# Editing a Nanobody Against a DOMON Domain-Containing Protein

The target is a DOMON domain-containing protein from Mycena: MTWQASGVLEQGCTLSTISNCFHMFLTSDPTSQLDTNHLDSPRQRDEFHFPQVSAGTPFTYTWKHYLYASTGTGSTWFHIMQAFGVSENGPLVTLDAEAGTLRIKDYVRGTGGASCGSVTCPTTNLANYHGTTTTHHLSGSFGPSGSLTYKVTNDAGSTIISYSVSGNMGAGAGYVKFGIYRQVFDGMTTANAVVGDWSS

The starting nanobody, with residues counted sequentially from 1: EVQLQASGGGLVQAGGSLRLSCAASRSISDFYEIGWYRQAPGKQRELVASITSDGEIDYPDSVKGRFAISRDNAENTVYLQMNSLKPEDTAVYYCNTITSSLREFWGQGTQVTVSS

The two are predicted to dock like this:
């Protein structure tokens, strides 16, 4: 497990539902805590990275995420999870928090993540995700004949969003990222999350 | 456990001023972050002011220069001074804190209505 952070990423929390936990904080100042690799498209990042996986190699991951209810959203992208393609140098499938909605984006089956091919991209009210510990269950394989099975459950064990695909998951190797990673905008809130208890 | 009580809302004419108060049930010197938020009907909750434990203060452009967050540690109270109020400032205003133990608490809202 590696990480990339332009904001605060610190070990520890007091949430009883996440034992091995890390606090993620992004400032509400859209000119601060910027990812210096992308100053032409300003953004703030606190993400953990699972190891890179070769095409065709199966993976099975779980992790916990608590997104604080004070974390607001705008119309611009805010990534909670990315299944990231190495050859593409970009996301294949993401979970986003936008305009009060938690949504799946599929960049393989829709230009700019705008559609999920022949199915409607799953969405739910962001209020179902805020202020509760969620468990993310992500399995699949990368590559042209890959797959993805993704489920997010709340602390009662109920599924709040899910998505599955069979087939293209990029041209080659990939890796999974999670945390809080957003494009900045005027009027944004601070973002706070706790993550941890991951397994692979 | 923290309880927050927001007060000081009301009806005011455009150009007027109000001061909102958020009284905390324990010492505010232990807060990691304190913020004022507002929500108008049919809109998302938005930040209007924040202060972190290291003293960093933030305002969105829509209120910068008109609103000021402050704190009184002796009274365990956080304030929002709102000047030059506009009809678009009409909303329910909430205070929020994340404590040093990383737990989040919200106050009850107080209504601010600015008439044109």

The structures and the binding outcomes below are all computed, and none has been measured in a laboratory.

## 1. E104G

The first candidate makes one swap in CDR3, E104G. In the working design, E104 packs against the target's Y68, A69 and S70. Its side chain also hydrogen-bonds to S70 and to the backbone of A69 and S70.

Computed binding goes down, and the working design stays as it is. The model gives G104 no dependable placement. Glycine has no side chain, so it probably cannot replace either the packing or the hydrogen bonds.

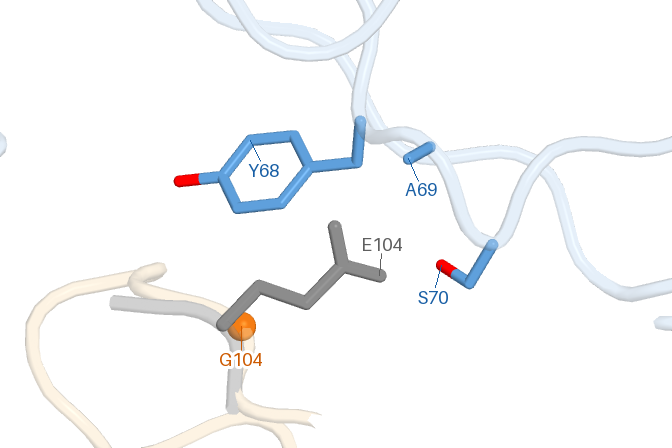
Close-up of E104G laid onto the earlier design's pose, with the old side chain in gray, the new residue in orange and target residues Y68, A69 and S70 in blue. Only one of the repeated predictions is pictured each time, with dashes for its possible hydrogen bonds; the text goes by what most predictions agree on, which may be fewer bonds.

## 2. E33T + L102I

This candidate pairs a CDR1 swap with a CDR3 swap. E33 hydrogen-bonds to the target's T190 and N192 and packs on T190. L102 packs on C13 and H23, while its backbone hydrogen-bonds to Y68.

The pair is predicted to be deleterious and is set aside. Neither new residue settles into a trustworthy position. Threonine is shorter than glutamate and carries no charge, so it may not reach the same partners, but the two swaps cannot be judged separately.

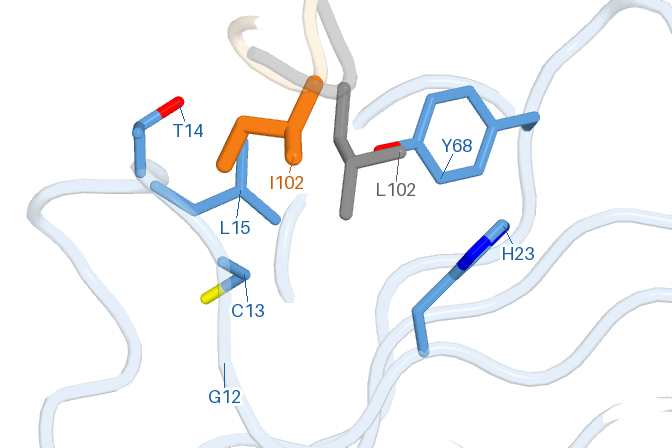
Close-up of L102I laid onto the earlier design's pose, with target residues G12, C13, T14, L15, H23 and Y68.

## 3. D58L + L102W

D58, in CDR2, hydrogen-bonds to the target's T27 and S28 but sits close to D29, which is also negative. L102 is the CDR3 leucine that packs on C13 and H23. Here the first becomes leucine and the second tryptophan.

The calculation disfavors this candidate, so the working design is unchanged. The new side chains have no reliable modelled contacts. Leucine relieves the clash of charges but cannot hydrogen-bond through its side chain, which may be part of the cost. Tryptophan's extra bulk may be another part.

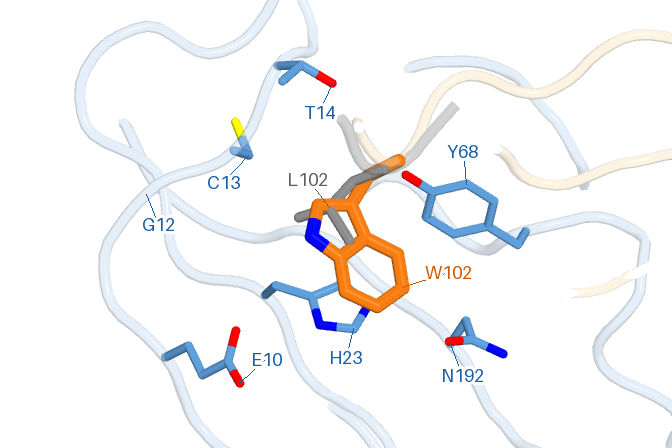
Close-up of L102W with target residues E10, G12, C13, T14, H23, Y68 and N192.

## 4. S101N

S101 lies in CDR3, where it packs on the target's T14 and hydrogen-bonds to it through its own backbone. The swap brings in asparagine, which is larger but still polar.

The swap is predicted to be neutral, and the working design is kept. N101 shows the same packing and the same backbone hydrogen bond to T14. The likely reason is that the backbone bond does not depend on the side chain, and a modest polar group still fits beside T14.

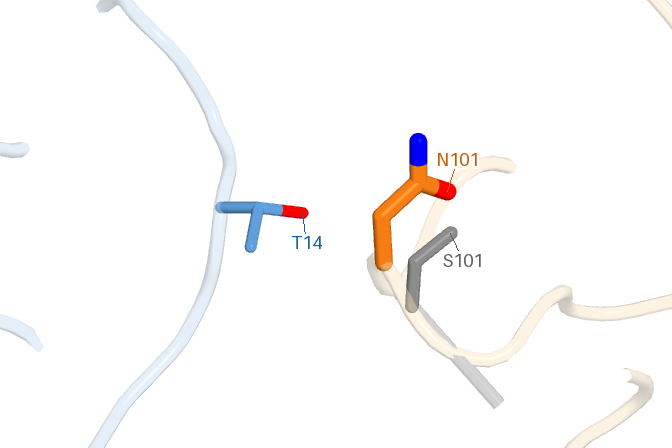
Close-up of S101N with target residue T14.

## 5. E56R + S100R

Two arginines enter together. E56, in CDR2, makes only slight contact with the target's T27, and S100, in CDR3, has no lasting contact with the target.

This candidate is expected to be a weaker binder and is not carried forward. Neither arginine is placed with confidence. The old residues contributed so little directly that the contacts do not explain the loss. One swap reverses a charge and the other adds one, and either could be responsible.

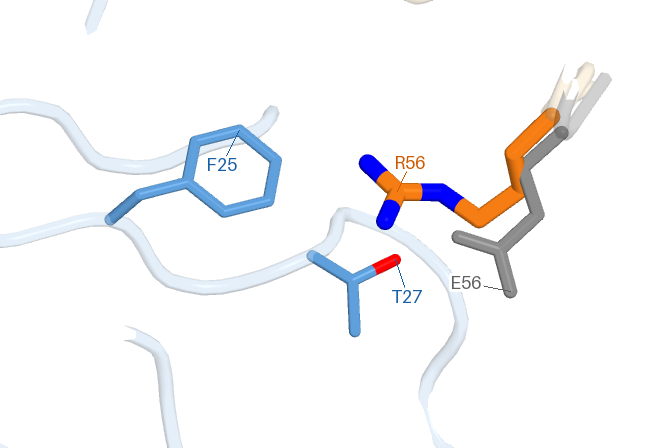
Close-up of E56R with target residues F25 and T27.

## 6. D58I + L102S

Position 58 now receives isoleucine in place of the aspartate that hydrogen-bonds to T27 and S28 near D29. Position 102 receives serine in place of the leucine that packs on C13 and H23.

The combination is predicted to be damaging, and the working design stands. No firm contacts can be assigned to either new residue. Serine is small and polar, so it probably fills less of the space beside C13 and H23, though isoleucine's inability to hydrogen-bond through its side chain may matter as well.

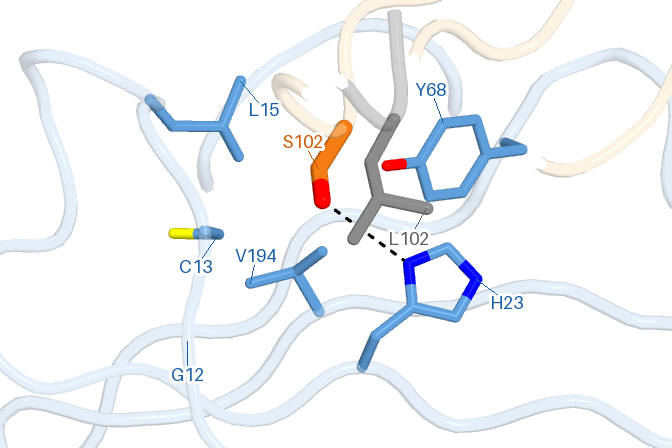
Close-up of L102S with target residues G12, C13, L15, H23, Y68 and V194.

## 7. S101L

This candidate returns to S101, the CDR3 residue that packs on T14 and hydrogen-bonds to it through its backbone. The single swap brings in leucine.

Computed binding falls, and serine remains. The model cannot place L101 securely against T14. Leucine is bulkier than serine and has lost its polarity, so it is probably a poor neighbor for a polar threonine.

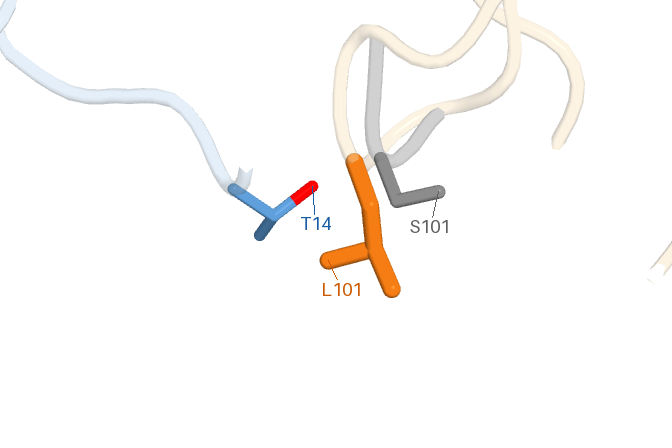
Close-up of S101L with target residue T14.

## 8. Y32F + S101T

Y32, in CDR1, packs on the target's H23 and F25, and this swap removes only its hydroxyl group. S101T adds a methyl group to the CDR3 residue beside T14 and keeps the hydroxyl.

The calculation favors the pair, which becomes the new working design. F32 still packs on H23 and F25, and T101 keeps both the packing and the backbone hydrogen bond to T14. Since the listed contacts are the same, they do not explain the gain. Slightly more nonpolar surface at both sites is a possible reason, and the credit cannot be divided.

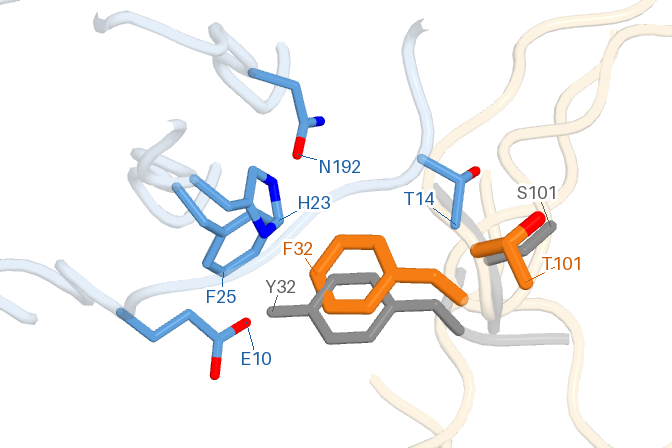
Close-up of Y32F and S101T with target residues E10, T14, H23, F25 and N192.

## 9. L102R

In CDR3, L102 still packs on C13 and H23 and hydrogen-bonds to Y68 through its backbone. The swap replaces this nonpolar residue with a long, positively charged one.

It is predicted to be disadvantageous here, so L102 stays. R102 has no settled pose. Its neighbor in the binder, R103, is also positive, and two like charges side by side may be hard to accommodate, though the contacts cannot confirm this.

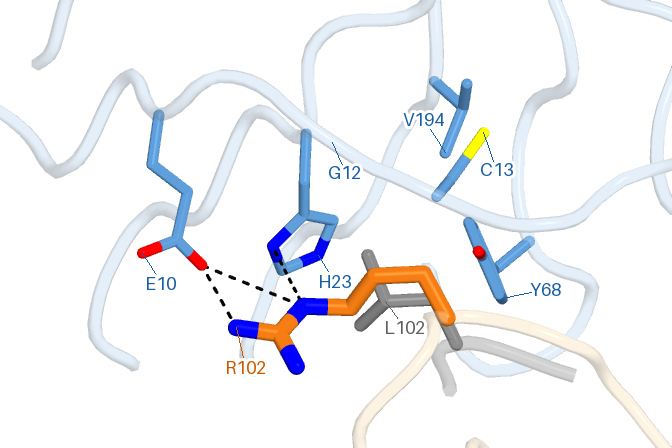
Close-up of L102R with target residues E10, G12, C13, H23, Y68 and V194.

## 10. F32E + L102A

Both swaps affect residues that touch H23. F32 packs on H23 and F25, and L102 packs on C13 and H23. Glutamate replaces the first and alanine the second.

Computed binding drops sharply, and the working design is retained. Neither replacement has a pose worth trusting. Glutamate puts a charge where an aromatic ring met F25, and alanine leaves less side chain to pack, so both changes plausibly hurt.

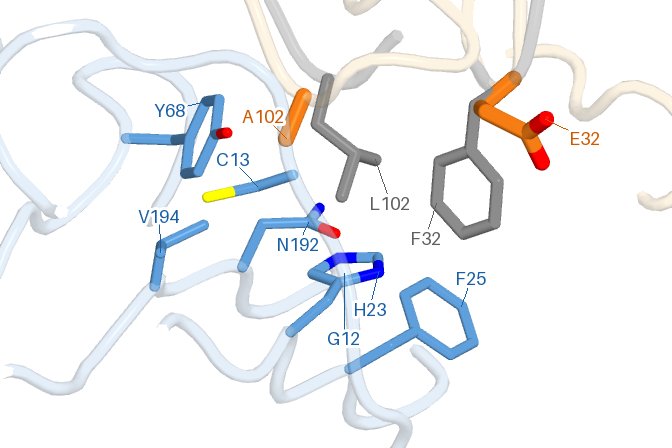
Close-up of L102A and F32E laid onto the earlier design's pose, with target residues G12, C13, H23, F25, Y68, N192 and V194.

## 11. D58F + R103Q

D58 now hydrogen-bonds to and packs on the target's S28. R103, in CDR3, has no steady contact with the target. The swaps bring an aromatic ring to 58 and an uncharged side chain to 103.

This candidate is expected to be a far stronger binder, and it becomes the working design. F58 packs on M188 and T189, while Q103 lightly meets T14 and L15. Elsewhere, Y37 gains a side-chain hydrogen bond to the backbone of S70, and Q44 gains one to N125, while E104 gives up some of its contacts with A69 and S70. A large nonpolar ring beside M188 is a likely contributor, but the swaps were not tested apart.

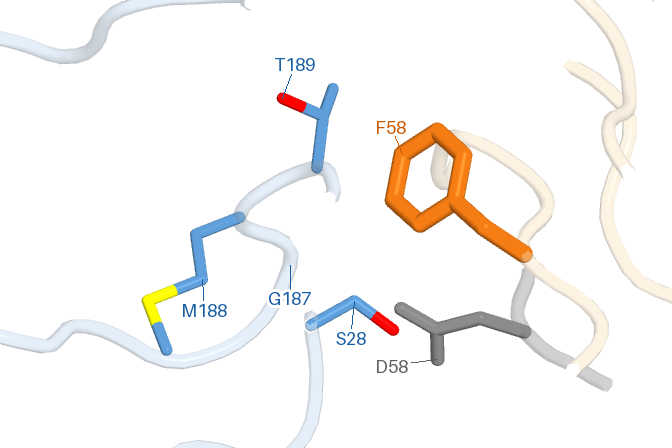
Close-up of D58F with target residues S28, G187, M188 and T189.

## 12. E56Q + I98T

In the new working design, E56 hydrogen-bonds to T27 and S28, including the backbone of S28, and packs on T27. I98, in CDR3, packs on Y68 and N192. Glutamine keeps much of glutamate's size without its charge, and threonine is more polar than isoleucine.

The pair is predicted to be highly damaging and is dropped. The model holds neither residue in a clear position. Losing the charge at 56 and nonpolar surface at 98 could each contribute.

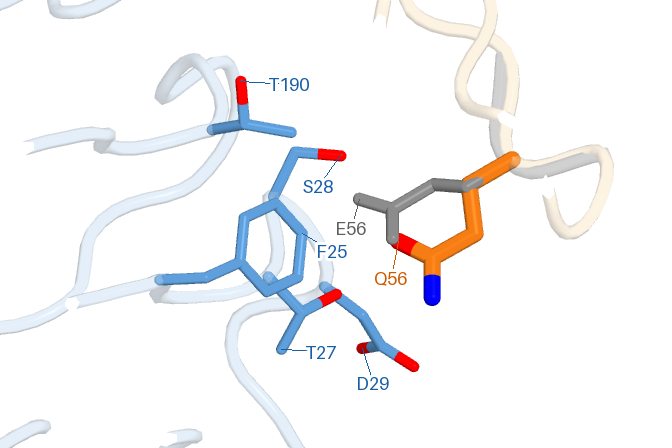
Close-up of E56Q laid onto the earlier design's pose, with target residues F25, T27, S28, D29 and T190.

## 13. E33F + I98L

E33 hydrogen-bonds to T190 and N192, and I98 packs on Y68 and N192. Phenylalanine replaces the first, and leucine, a nonpolar residue of similar size, replaces the second.

The calculation strongly disfavors this candidate, and the working design continues. Both new side chains lack a convincing placement. Phenylalanine's side chain cannot replace glutamate's hydrogen bonds, which is a reasonable suspect, but the effect of I98L remains unknown.

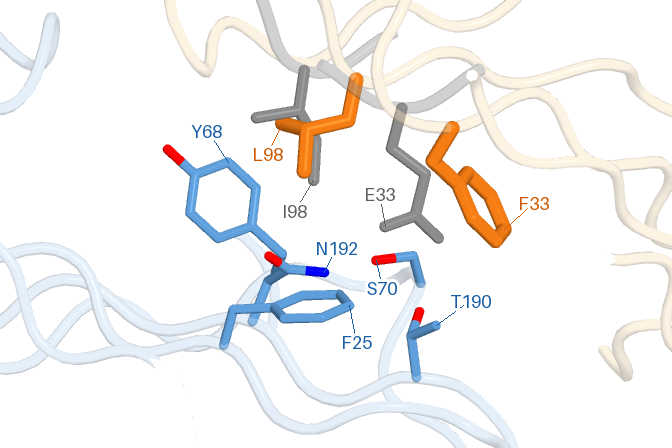
Close-up of E33F and I98L with target residues F25, Y68, S70, T190 and N192.

## 14. T52F + E104D

T52, in CDR2, packs on F25. E104 now hydrogen-bonds to Y66, packs on Y68 and uses its side chain to hydrogen-bond to the backbone of A69. One swap adds an aromatic ring, and the other shortens the acid while keeping its charge.

Computed binding goes down by a wide margin, so neither swap is kept. The new contacts are unresolved. Aspartate may be too short to serve Y66 and A69 together, and phenylalanine may be too large for its site.

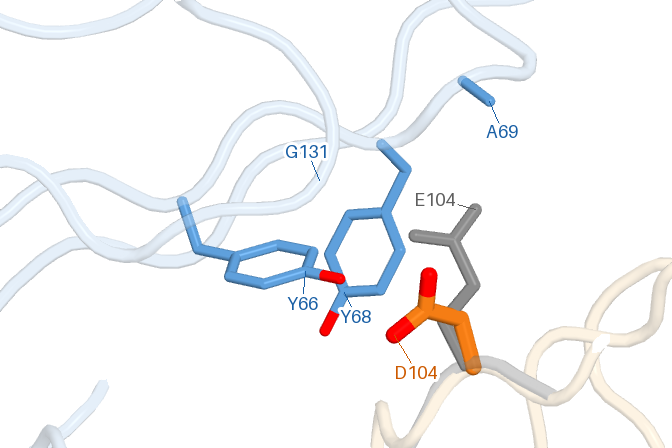
Close-up of E104D laid onto the earlier design's pose, with target residues Y66, Y68, A69 and G131.

## 15. T101H

T101 packs on T14 and hydrogen-bonds to it through both backbone and side chain. Histidine is also polar, but it is larger and carries a ring.

The swap is predicted to weaken binding, and threonine stays. H101 keeps the packing and the backbone hydrogen bonds, but the side-chain bond to T14 is gone. That loss, or histidine's greater size, may account for the result.

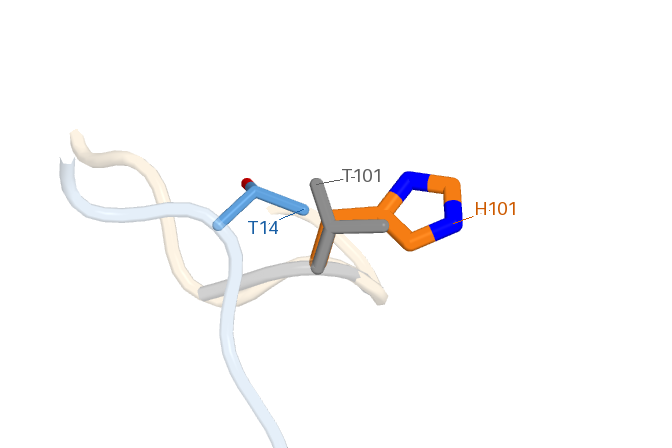
Close-up of T101H with target residue T14.

## 16. T101V + Q103E

Valine is close to threonine in size but has no hydroxyl, so this swap tests the polarity of the residue beside T14. Q103, which lightly meets T14 and L15, becomes negatively charged glutamate.

The pair is predicted to be severely deleterious, and the working design is unchanged. Neither residue is modelled with confidence. Valine cannot make threonine's side-chain hydrogen bond, but the new charge at 103 may be just as important.

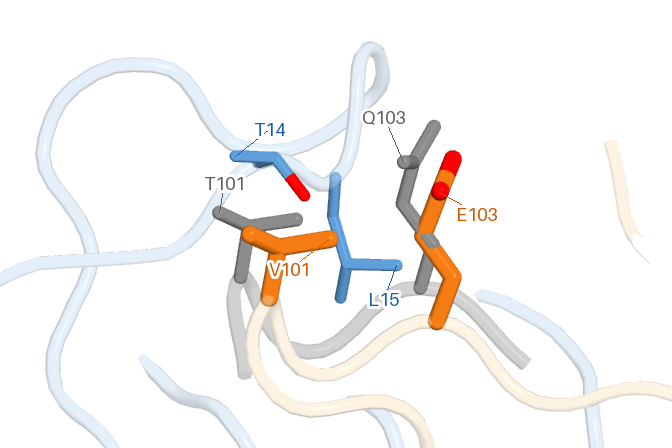
Close-up of T101V and Q103E with target residues T14 and L15.

## 17. L102R

The swap from candidate 9 is made again, now in a working design that carries F58 and Q103. L102 packs on C13, H23 and V194, and its backbone hydrogen-bonds to Y68.

This time the swap is predicted to be beneficial, and it enters the working design. R102 keeps all of those contacts and adds a salt bridge with the target's E10 and a hydrogen bond to H23. Pairing opposite charges is the likely source of the gain. The earlier failure may reflect the positive R103 then next door, although D58F also separates the two backgrounds.

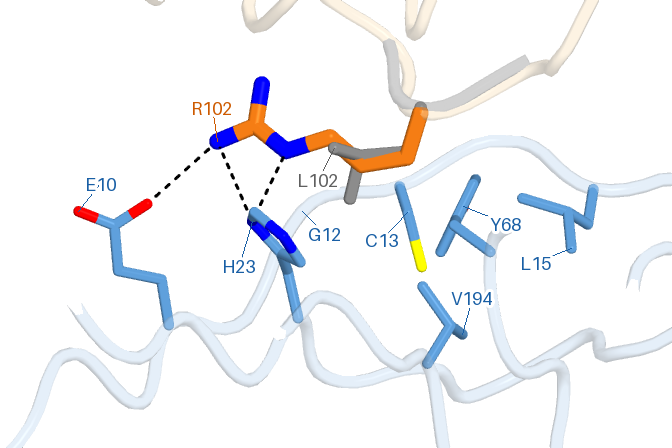
Close-up of L102R with target residues E10, G12, C13, H23, Y68 and V194.

## What this target wants from a binder

The last working design is the best overall, and it is predicted to bind far more strongly than the start. It carries Y32F, D58F, S101T, L102R and R103Q: EVQLQASGGGLVQAGGSLRLSCAASRSISDFFEIGWYRQAPGKQRELVASITSDGEIFYPDSVKGRFAISRDNAENTVYLQMNSLKPEDTAVYYCNTITSTRQEFWGQGTQVTVSS

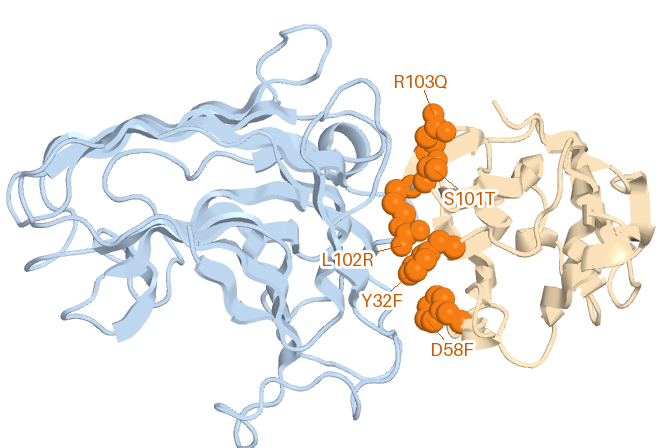
The whole final complex, with the target in pale blue, the binder in pale orange and the side chains that differ from the start as orange spheres.

The predictions favor an aromatic residue at 32, against H23 and F25, and disfavor a charge there. At 58 they favor phenylalanine, which packs on G187, M188 and T189. Leucine and isoleucine lost at that site, though always alongside a swap at 102.

Beside T14, position 101 suits a small or modest polar side chain. Asparagine matched serine, and threonine came in with a winning pair, whereas leucine and histidine each lost alone.

Position 102 depends on its surroundings. Arginine can pair with E10 while still packing on C13, H23 and V194, but it helped only after 58 and 103 had changed. An uncharged residue at 103 looks like the safer neighbor.

Glutamate is favored at 104, where removing the side chain was costly by itself. It also looks worth keeping at 33, for T190 and N192, and at 56, for T27 and S28. Isoleucine at 98 belongs with them, packing on Y68 and N192. The evidence at 33, 56 and 98 comes only from paired swaps, so it is weaker. The main things to avoid are trimming these acids, placing bulk beside T14, and judging a swap in only one background.